User: What surface does this nanobody cover on its target, the c-di-GMP-binding flagellar brake protein YcgR from Marinobacter?

Target: MQVNAGIQITDSSGETFTGTCIDLSATGMQLLVDRPMEVGATLSTRMDSADAQVAALETECEVMRCQQQDDGYLLGVNITRLAQ

Starting nanobody: QVQLVESGGGLVQTGGSLRLSCAASGRTDSIKIMGWFRQAPGKEREFVSSISWDDGLLFYANSVKGRFTISRDNAKNTVYLQMNSLKAEDTAVYYCAAGGEFKPFAYKESEYDYWGQGTQVTVSS

Predicted complex (target, then binder):
Amino acid sequence: MQVNAGIQITDSSGETFTGTCIDLSATGMQLLVDRPMEVGATLSTRMDSADAQVAALETECEVMRCQQQDDGYLLGVNITRLAQ
Amino acid sequence: QVQLVESGGGLVQTGGSLRLSCAASGRTDSIKIMGWFRQAPGKEREFVSSISWDDGLLFYANSVKGRFTISRDNAKNTVYLQMNSLKAEDTAVYYCAAGGEFKPFAYKESEYDYWGQGTQVTVSS
């Protein structure tokens, strides 16, 4: 599912930064971020709805691939936990 | 055209459970999202839950998350809303809706092209 939406990412050190979710499914995402990440790294993500009354989509993920692009780094992640 | 028929509404005590069903018929191959909305007396209709048809992603209003579960039957073009731990504020007419375009969260009424007639849920103490 192509979404092209802002997403908050928290790495294993607890640092939080913003990326773009390009593609979303129940099992994985493609994320465009401003920094490289190692394959095997764990991430937490939070995608907020524009309506505060609608629950955010929260996930725990593992980085499966990281490819440098002209406008950042394209991550393929596997969703290991979907808190819905 | 798509037709939607809700069922499963009724009267239940607080803390109880109900399961709503929504059967879709007609041009169902065009459906990309399905959702539940509700309207209490004197209030605007509000989003309850939605499902992305192809991916099975599920979305919820904060007021129902953890108590309600949306699901689908792949073989029957039917979605369900399992409502547990019901409260008086859940009393409303519940509407099923379907849309032909994928939207993340899918919480806006304008994203849905087809609507059922509604089923009444009444939660009493």

Advisor: It covers the target's N-terminus, the turn from Leu24 to Ala26, the strand and loop from Met47 to Leu57, and the C-terminus. Numbering is sequential along each chain, with no antibody scheme. All structures and binding effects here are computed estimates, untested by experiment. Each mutant is compared with the parent, the best design so far.

User: Is the Ile33→Met mutant a weaker or stronger partner?

Advisor: Neither, the model suggests. Neither side chain at this CDR1 position makes lasting contact with the target.

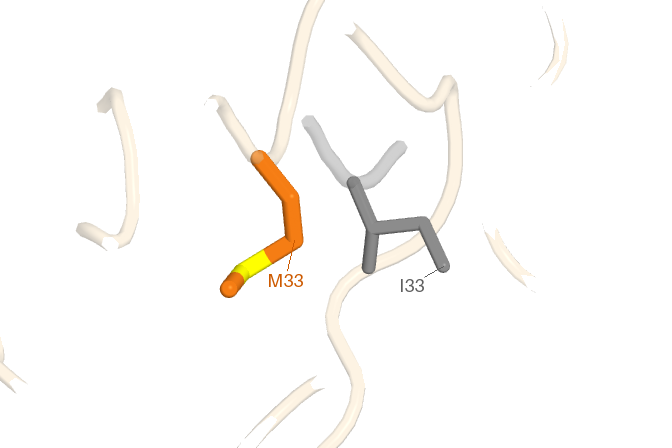
Ile33→Met, with the old side chain gray and the new orange; target residues, blue in close-ups, are too distant to appear. Each close-up shows one of several predicted models, with close polar atoms joined by dashes; the text counts only contacts that most of the models share.

User: What is the expected effect of Tyr107→His?

Advisor: It is expected to diminish binding. In CDR3, histidine keeps tyrosine's contacts with target Asp51 and Val54 and adds a hydrogen bond to Asp51. The contacts don't explain the loss, though the larger ring may cover Val54 better.

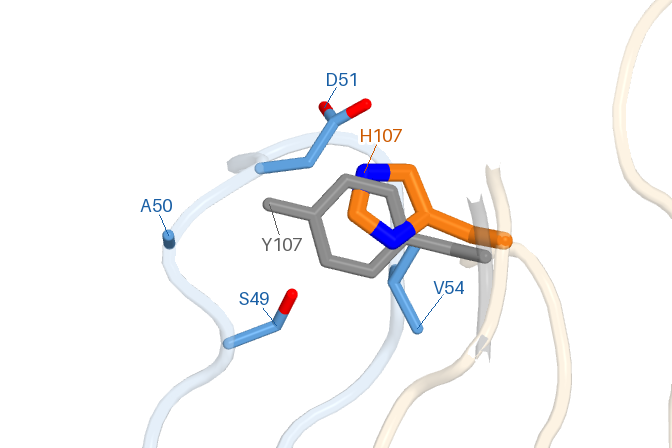
Tyr107→His beside target Asp51 and Val54.

User: Would Asp55→Ser, Phe59→Ser and Phe105→Ser improve on the parent?

Advisor: No, a large setback is predicted, with no reliable binding pose. In the parent, CDR2's Asp55 touches target Ser25 and Phe59 touches target Leu57, while CDR3's Phe105 lies against target Met47, Asp48, Ser49, Val54, Ala56 and Leu57. Serines probably leave too much nonpolar surface uncovered.

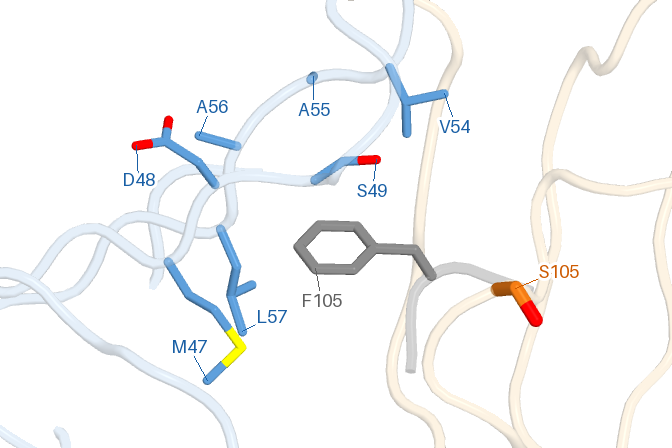
Phe105→Ser, overlaid on the parent's pose, near target Met47, Val54 and Leu57.

User: Weaker or stronger with Leu57→Met, Phe59→Tyr and Phe105→Leu?

Advisor: Much weaker in prediction, and the model cannot place it confidently. The parent's Leu57, in CDR2, rests against target Leu24, Ser25 and Ala26. These conservative mutations may disturb a close fit, but their effects can't be separated.

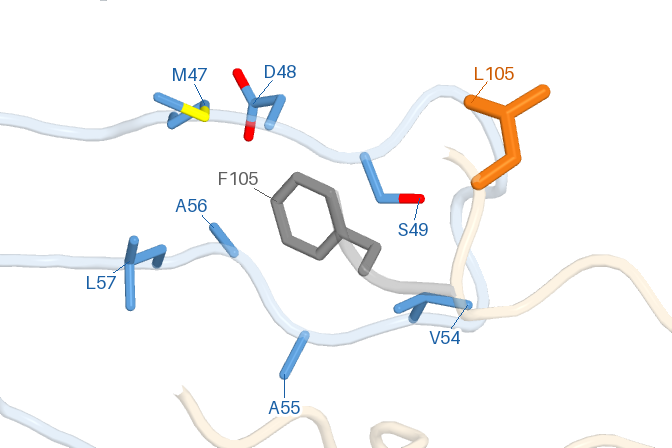
Phe105→Leu, overlaid on the parent's pose, near target Met47, Val54 and Leu57.

User: How does predicted affinity change with Leu58→Pro?

Advisor: It rises, and this mutant becomes the parent. In CDR2, leucine only grazes target Gln84, and proline only grazes target Leu57, Leu82 and Gln84. However, binder Asp55 gains a hydrogen bond to the backbone of target Ala26, and binder Leu57 trades target Ser25 for Leu82. Proline restricts the backbone, so it may work by positioning its neighbors.

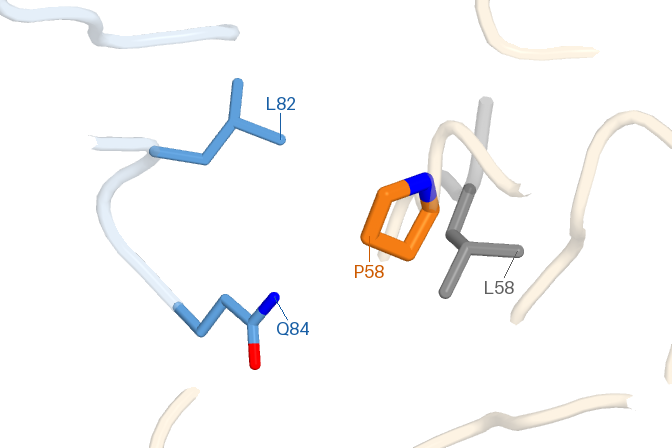
Leu58→Pro near target Leu82 and Gln84.

User: Is Phe105→Pro a help, a hindrance or neither?

Advisor: A major hindrance, as modeled. Of phenylalanine's partners, proline keeps only target Val54, and binder Phe59 loses target Leu57. The aromatic ring seems to fill a space that proline cannot.

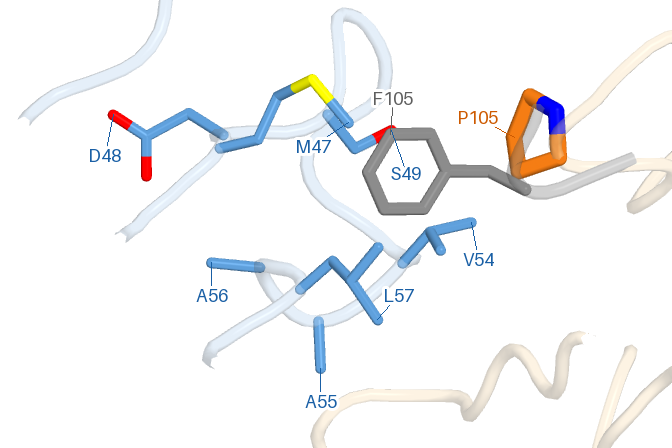
Phe105→Pro near target Met47, Val54 and Leu57.

User: Do Asp55→Asn, Leu57→Ile and Tyr107→Lys make a weaker or stronger partner?

Advisor: Far weaker, the prediction says, and the pose is uncertain. Together they remove the charge beside target Ala26, reshape the side chain against target Leu24 and Leu82, and take the ring off target Val54. Any of these could matter.

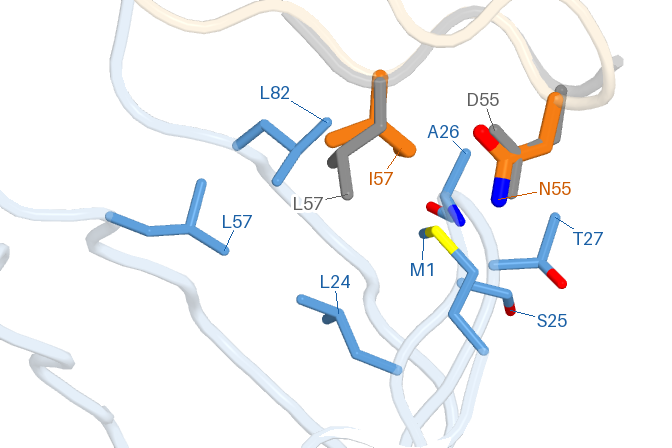
Leu57→Ile and Asp55→Asn, overlaid on the parent's pose, near target Leu24, Ala26 and Leu82.

User: What should I expect from Phe59→Tyr, Phe105→Leu and Tyr107→Trp?

Advisor: Binding is expected to drop sharply, with no dependable pose. All the parent's rings at these positions touch target Val54 or Leu57. The mutations at 59 and 105 also appeared together in an earlier weak mutant, which casts suspicion on them without isolating either.

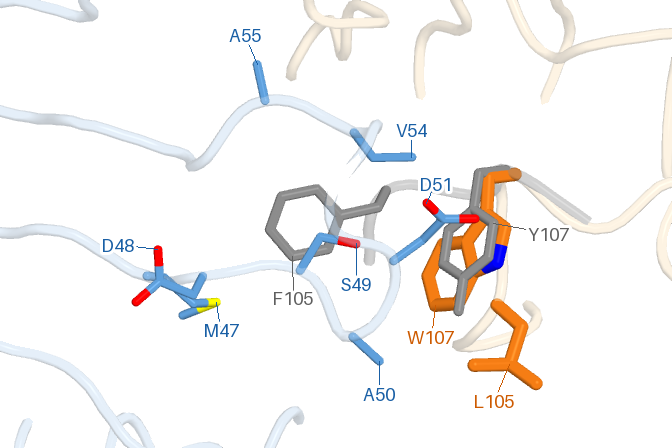
Phe105→Leu and Tyr107→Trp, overlaid on the parent's pose, near target Met47, Asp51 and Val54.

User: Would Asp55→Leu, Pro58→Thr and Lys103→Phe be an improvement?

Advisor: No, the model gives a severe setback. Leu55 touches target Ser25, Ala26 and Thr27, but its side chain cannot form aspartate's hydrogen bond. Thr58 remains peripheral, and binder Leu57 loses target Leu24 and Ala26. In CDR3, Phe103 reaches target Met1 where lysine had no stable contact, apparently too little compensation.

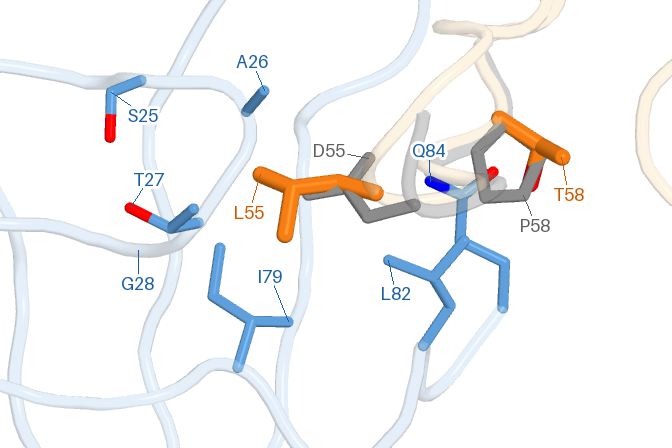
Asp55→Leu and Pro58→Thr near target Ser25, Ala26 and Leu82, with the parent overlaid on the new pose.

User: Weaker or stronger with Asp55→Glu, Phe59→Glu and Tyr107→Trp?

Advisor: Predicted to be much weaker, with no convincing pose. A charge replacing the ring against target Leu57 is plausibly costly, but the side chains facing target Ala26 and Asp51 grow too.

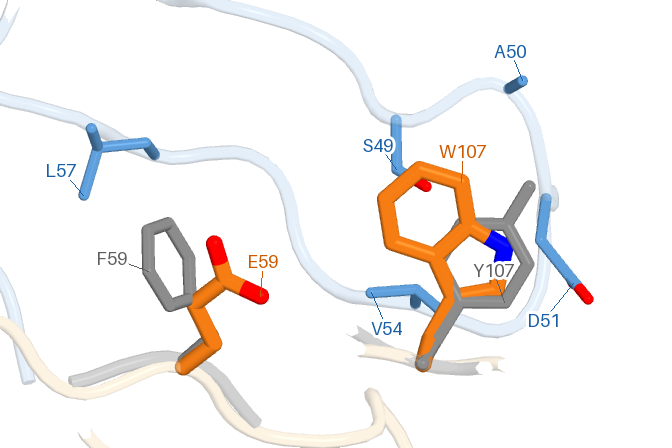
Tyr107→Trp and Phe59→Glu, overlaid on the parent's pose, near target Asp51, Val54 and Leu57.

User: What happens to predicted affinity with Leu57→Phe, Phe102→Val and Tyr107→Val?

Advisor: It falls steeply. Phe57 keeps leucine's contacts and adds target Ser25, while CDR3's Val102 still touches target Met1. But Val107 loses target Asp51, binder Asp55 loses its hydrogen bond, and binder Phe59 shifts from target Leu57 to Met1. The bulkier residue 57 may displace its neighbors, though the smaller valines could also contribute.

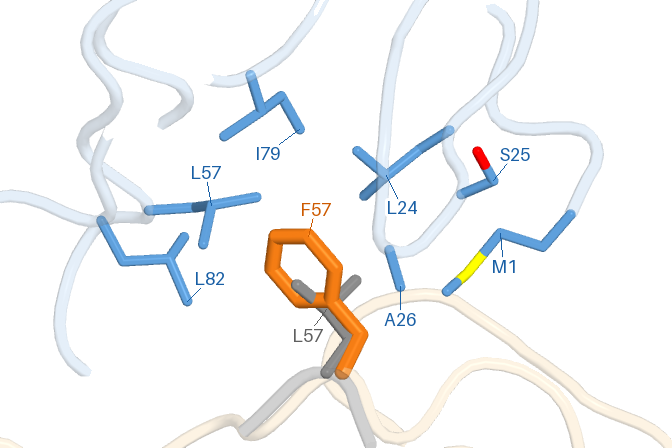
Leu57→Phe near target Leu24, Ala26, Leu57 and Leu82.

User: Does Gly100→Asn help or hinder?

Advisor: Neither, really, in the model. This CDR3 position makes no persistent target contact with either residue.

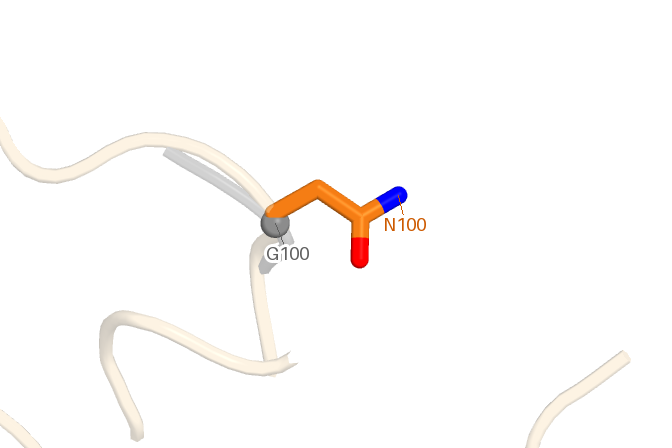
Gly100→Asn, with no target residue close enough to draw.

User: Is the mutant with Asp29→Phe, Ile33→Leu and Lys103→His a weaker or stronger partner?

Advisor: Neither, by prediction. The two CDR1 positions and residue 103 have no sustained target contact before or after, which probably explains the tolerance.

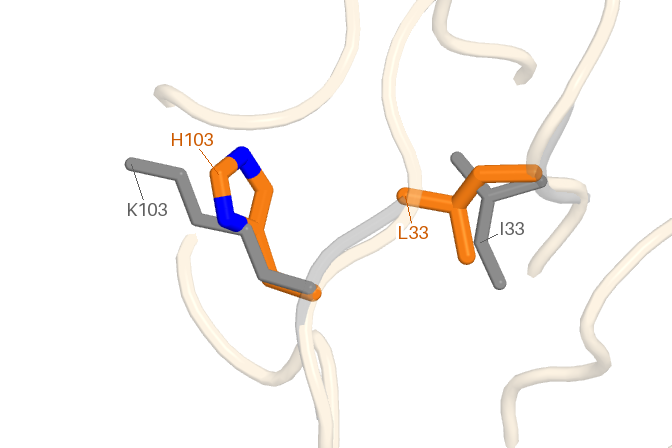
Lys103→His and Ile33→Leu, with no target residue close enough to draw.

User: What is the expected effect of Asp54→Glu, Asp55→Glu and Gly99→Thr?

Advisor: They are expected to reduce binding. Binder positions 54 in CDR2 and 99 in CDR3 stay off the interface. Glu55 touches target Met1 and Ser25 but loses the hydrogen bond to Ala26. Its extra length may be responsible, although indirect effects of the others remain possible.

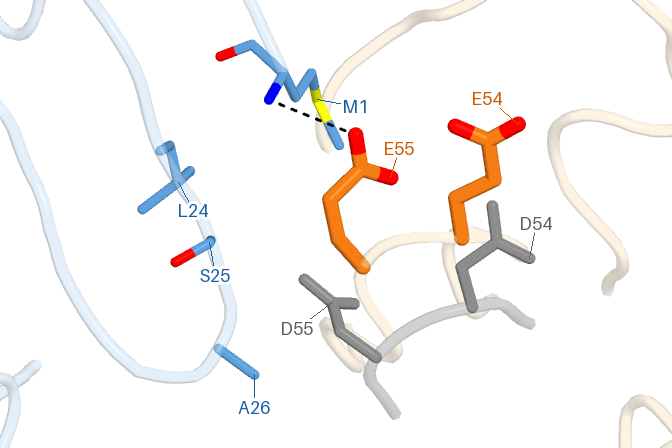
Asp55→Glu and Asp54→Glu near target Met1, Ser25 and Ala26.

User: Would Pro104→Leu, Ala106→Gly and Glu111→Trp improve on the parent?

Advisor: Yes, an improvement is predicted, and all three CDR3 mutations carry forward. Leu104 keeps proline's contact with target Val3 and also reaches Met47, while positions 106 and 111 make no stable contact either way. Added hydrophobic contact is a plausible cause, but no mutant isolates it.

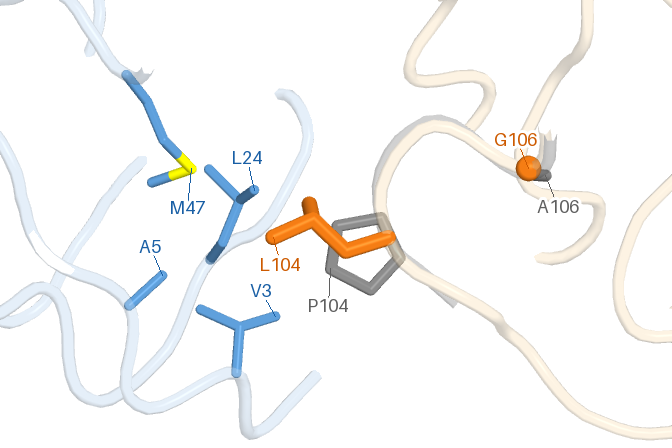
Pro104→Leu and Ala106→Gly near target Val3 and Met47.

User: Weaker or stronger with Phe105→Asn?

Advisor: Far weaker, as computed. Asparagine retains only target Val54, and CDR2 loses contacts with target Met1, Ala26 and Leu57. As with proline, a smaller residue seems unable to fill this site or support the surrounding interface.

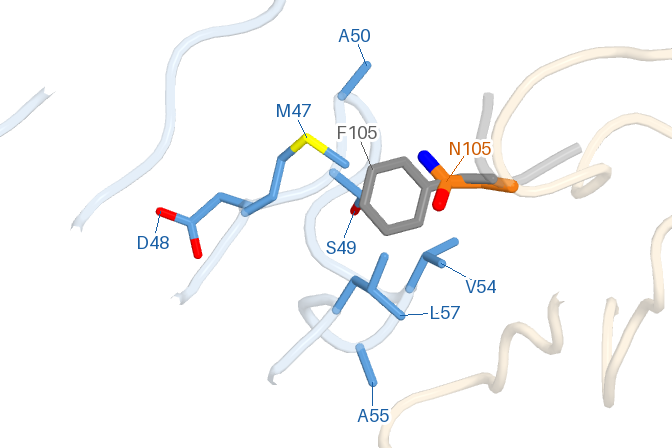
Phe105→Asn near target Met47, Val54 and Leu57.

User: How does predicted affinity respond to Gly100→Asp, Leu104→Pro and Trp111→Asp?

Advisor: It drops greatly. Pro104 keeps target Val3 but gives up Met47, and positions 100 and 111 remain out of contact. Earlier parents tolerated proline here, so that lost contact may not explain everything; the added negative charges might alter the loop.

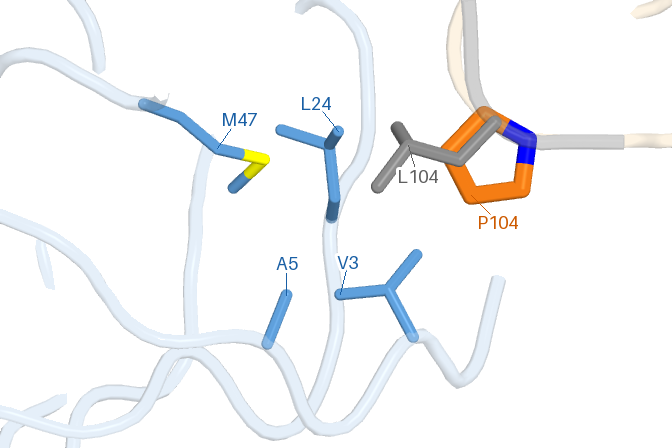
Leu104→Pro near target Val3 and Met47.

User: Is Leu104→Trp a help or a hindrance?

Advisor: A serious hindrance in the model, which finds no trustworthy pose. Tryptophan is probably too bulky for the space leucine occupies against target Val3 and Met47.

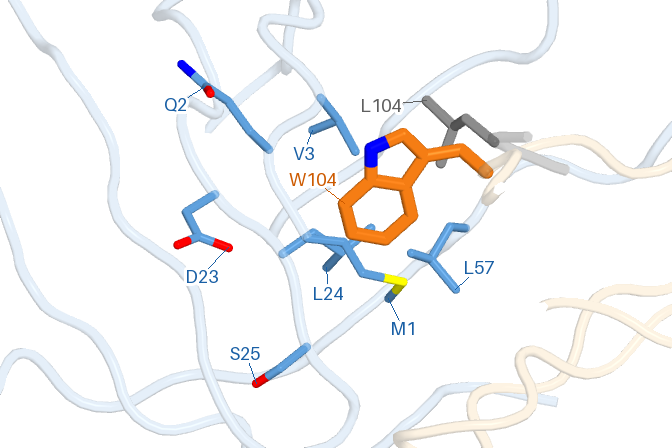
Leu104→Trp, overlaid on the parent's pose, near target Met1, Val3 and Leu24.

User: Which design comes out best?

Advisor: The one carrying Leu58→Pro, Pro104→Leu, Ala106→Gly and Glu111→Trp. It is predicted to bind far better than the starting nanobody, with a confidently modeled interface.

Final sequence: QVQLVESGGGLVQTGGSLRLSCAASGRTDSIKIMGWFRQAPGKEREFVSSISWDDGLPFYANSVKGRFTISRDNAKNTVYLQMNSLKAEDTAVYYCAAGGEFKLFGYKESWYDYWGQGTQVTVSS

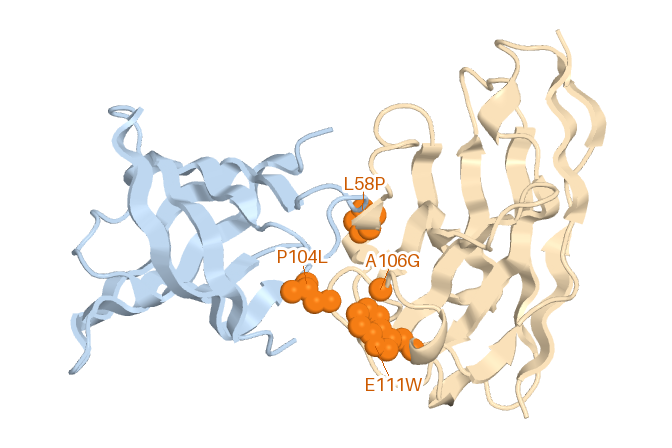
The final complex, with the target pale blue, the binder pale orange and side chains that differ from the start as orange spheres.

User: What does this target want from a binder?

Advisor: The predictions favor closely fitted hydrophobic side chains: Phe105 against target Met47, Val54 and Leu57, and Tyr107 beside target Asp51 and Val54. Leucine at 104 probably suits target Val3 and Met47.

In CDR2 they favor Pro58, which seems to position Asp55 for its hydrogen bond to target Ala26 and binder Leu57 against target Leu24 and Leu82. Phe59 covers target Leu57. Positions 55, 57 and 59 were only changed in combinations, so their individual preferences are less certain.

The framework contributes too, though it was never varied: binder Tyr60, Asn62 and Lys65 hydrogen-bond to the backbone of the target's loop from Ala52 to Ala56.

The predictions argue against shrinking residue 105, putting tryptophan at 104, or trading Tyr107 for histidine to gain a hydrogen bond. The mutations tried in CDR1, away from the interface, offer no predicted gain.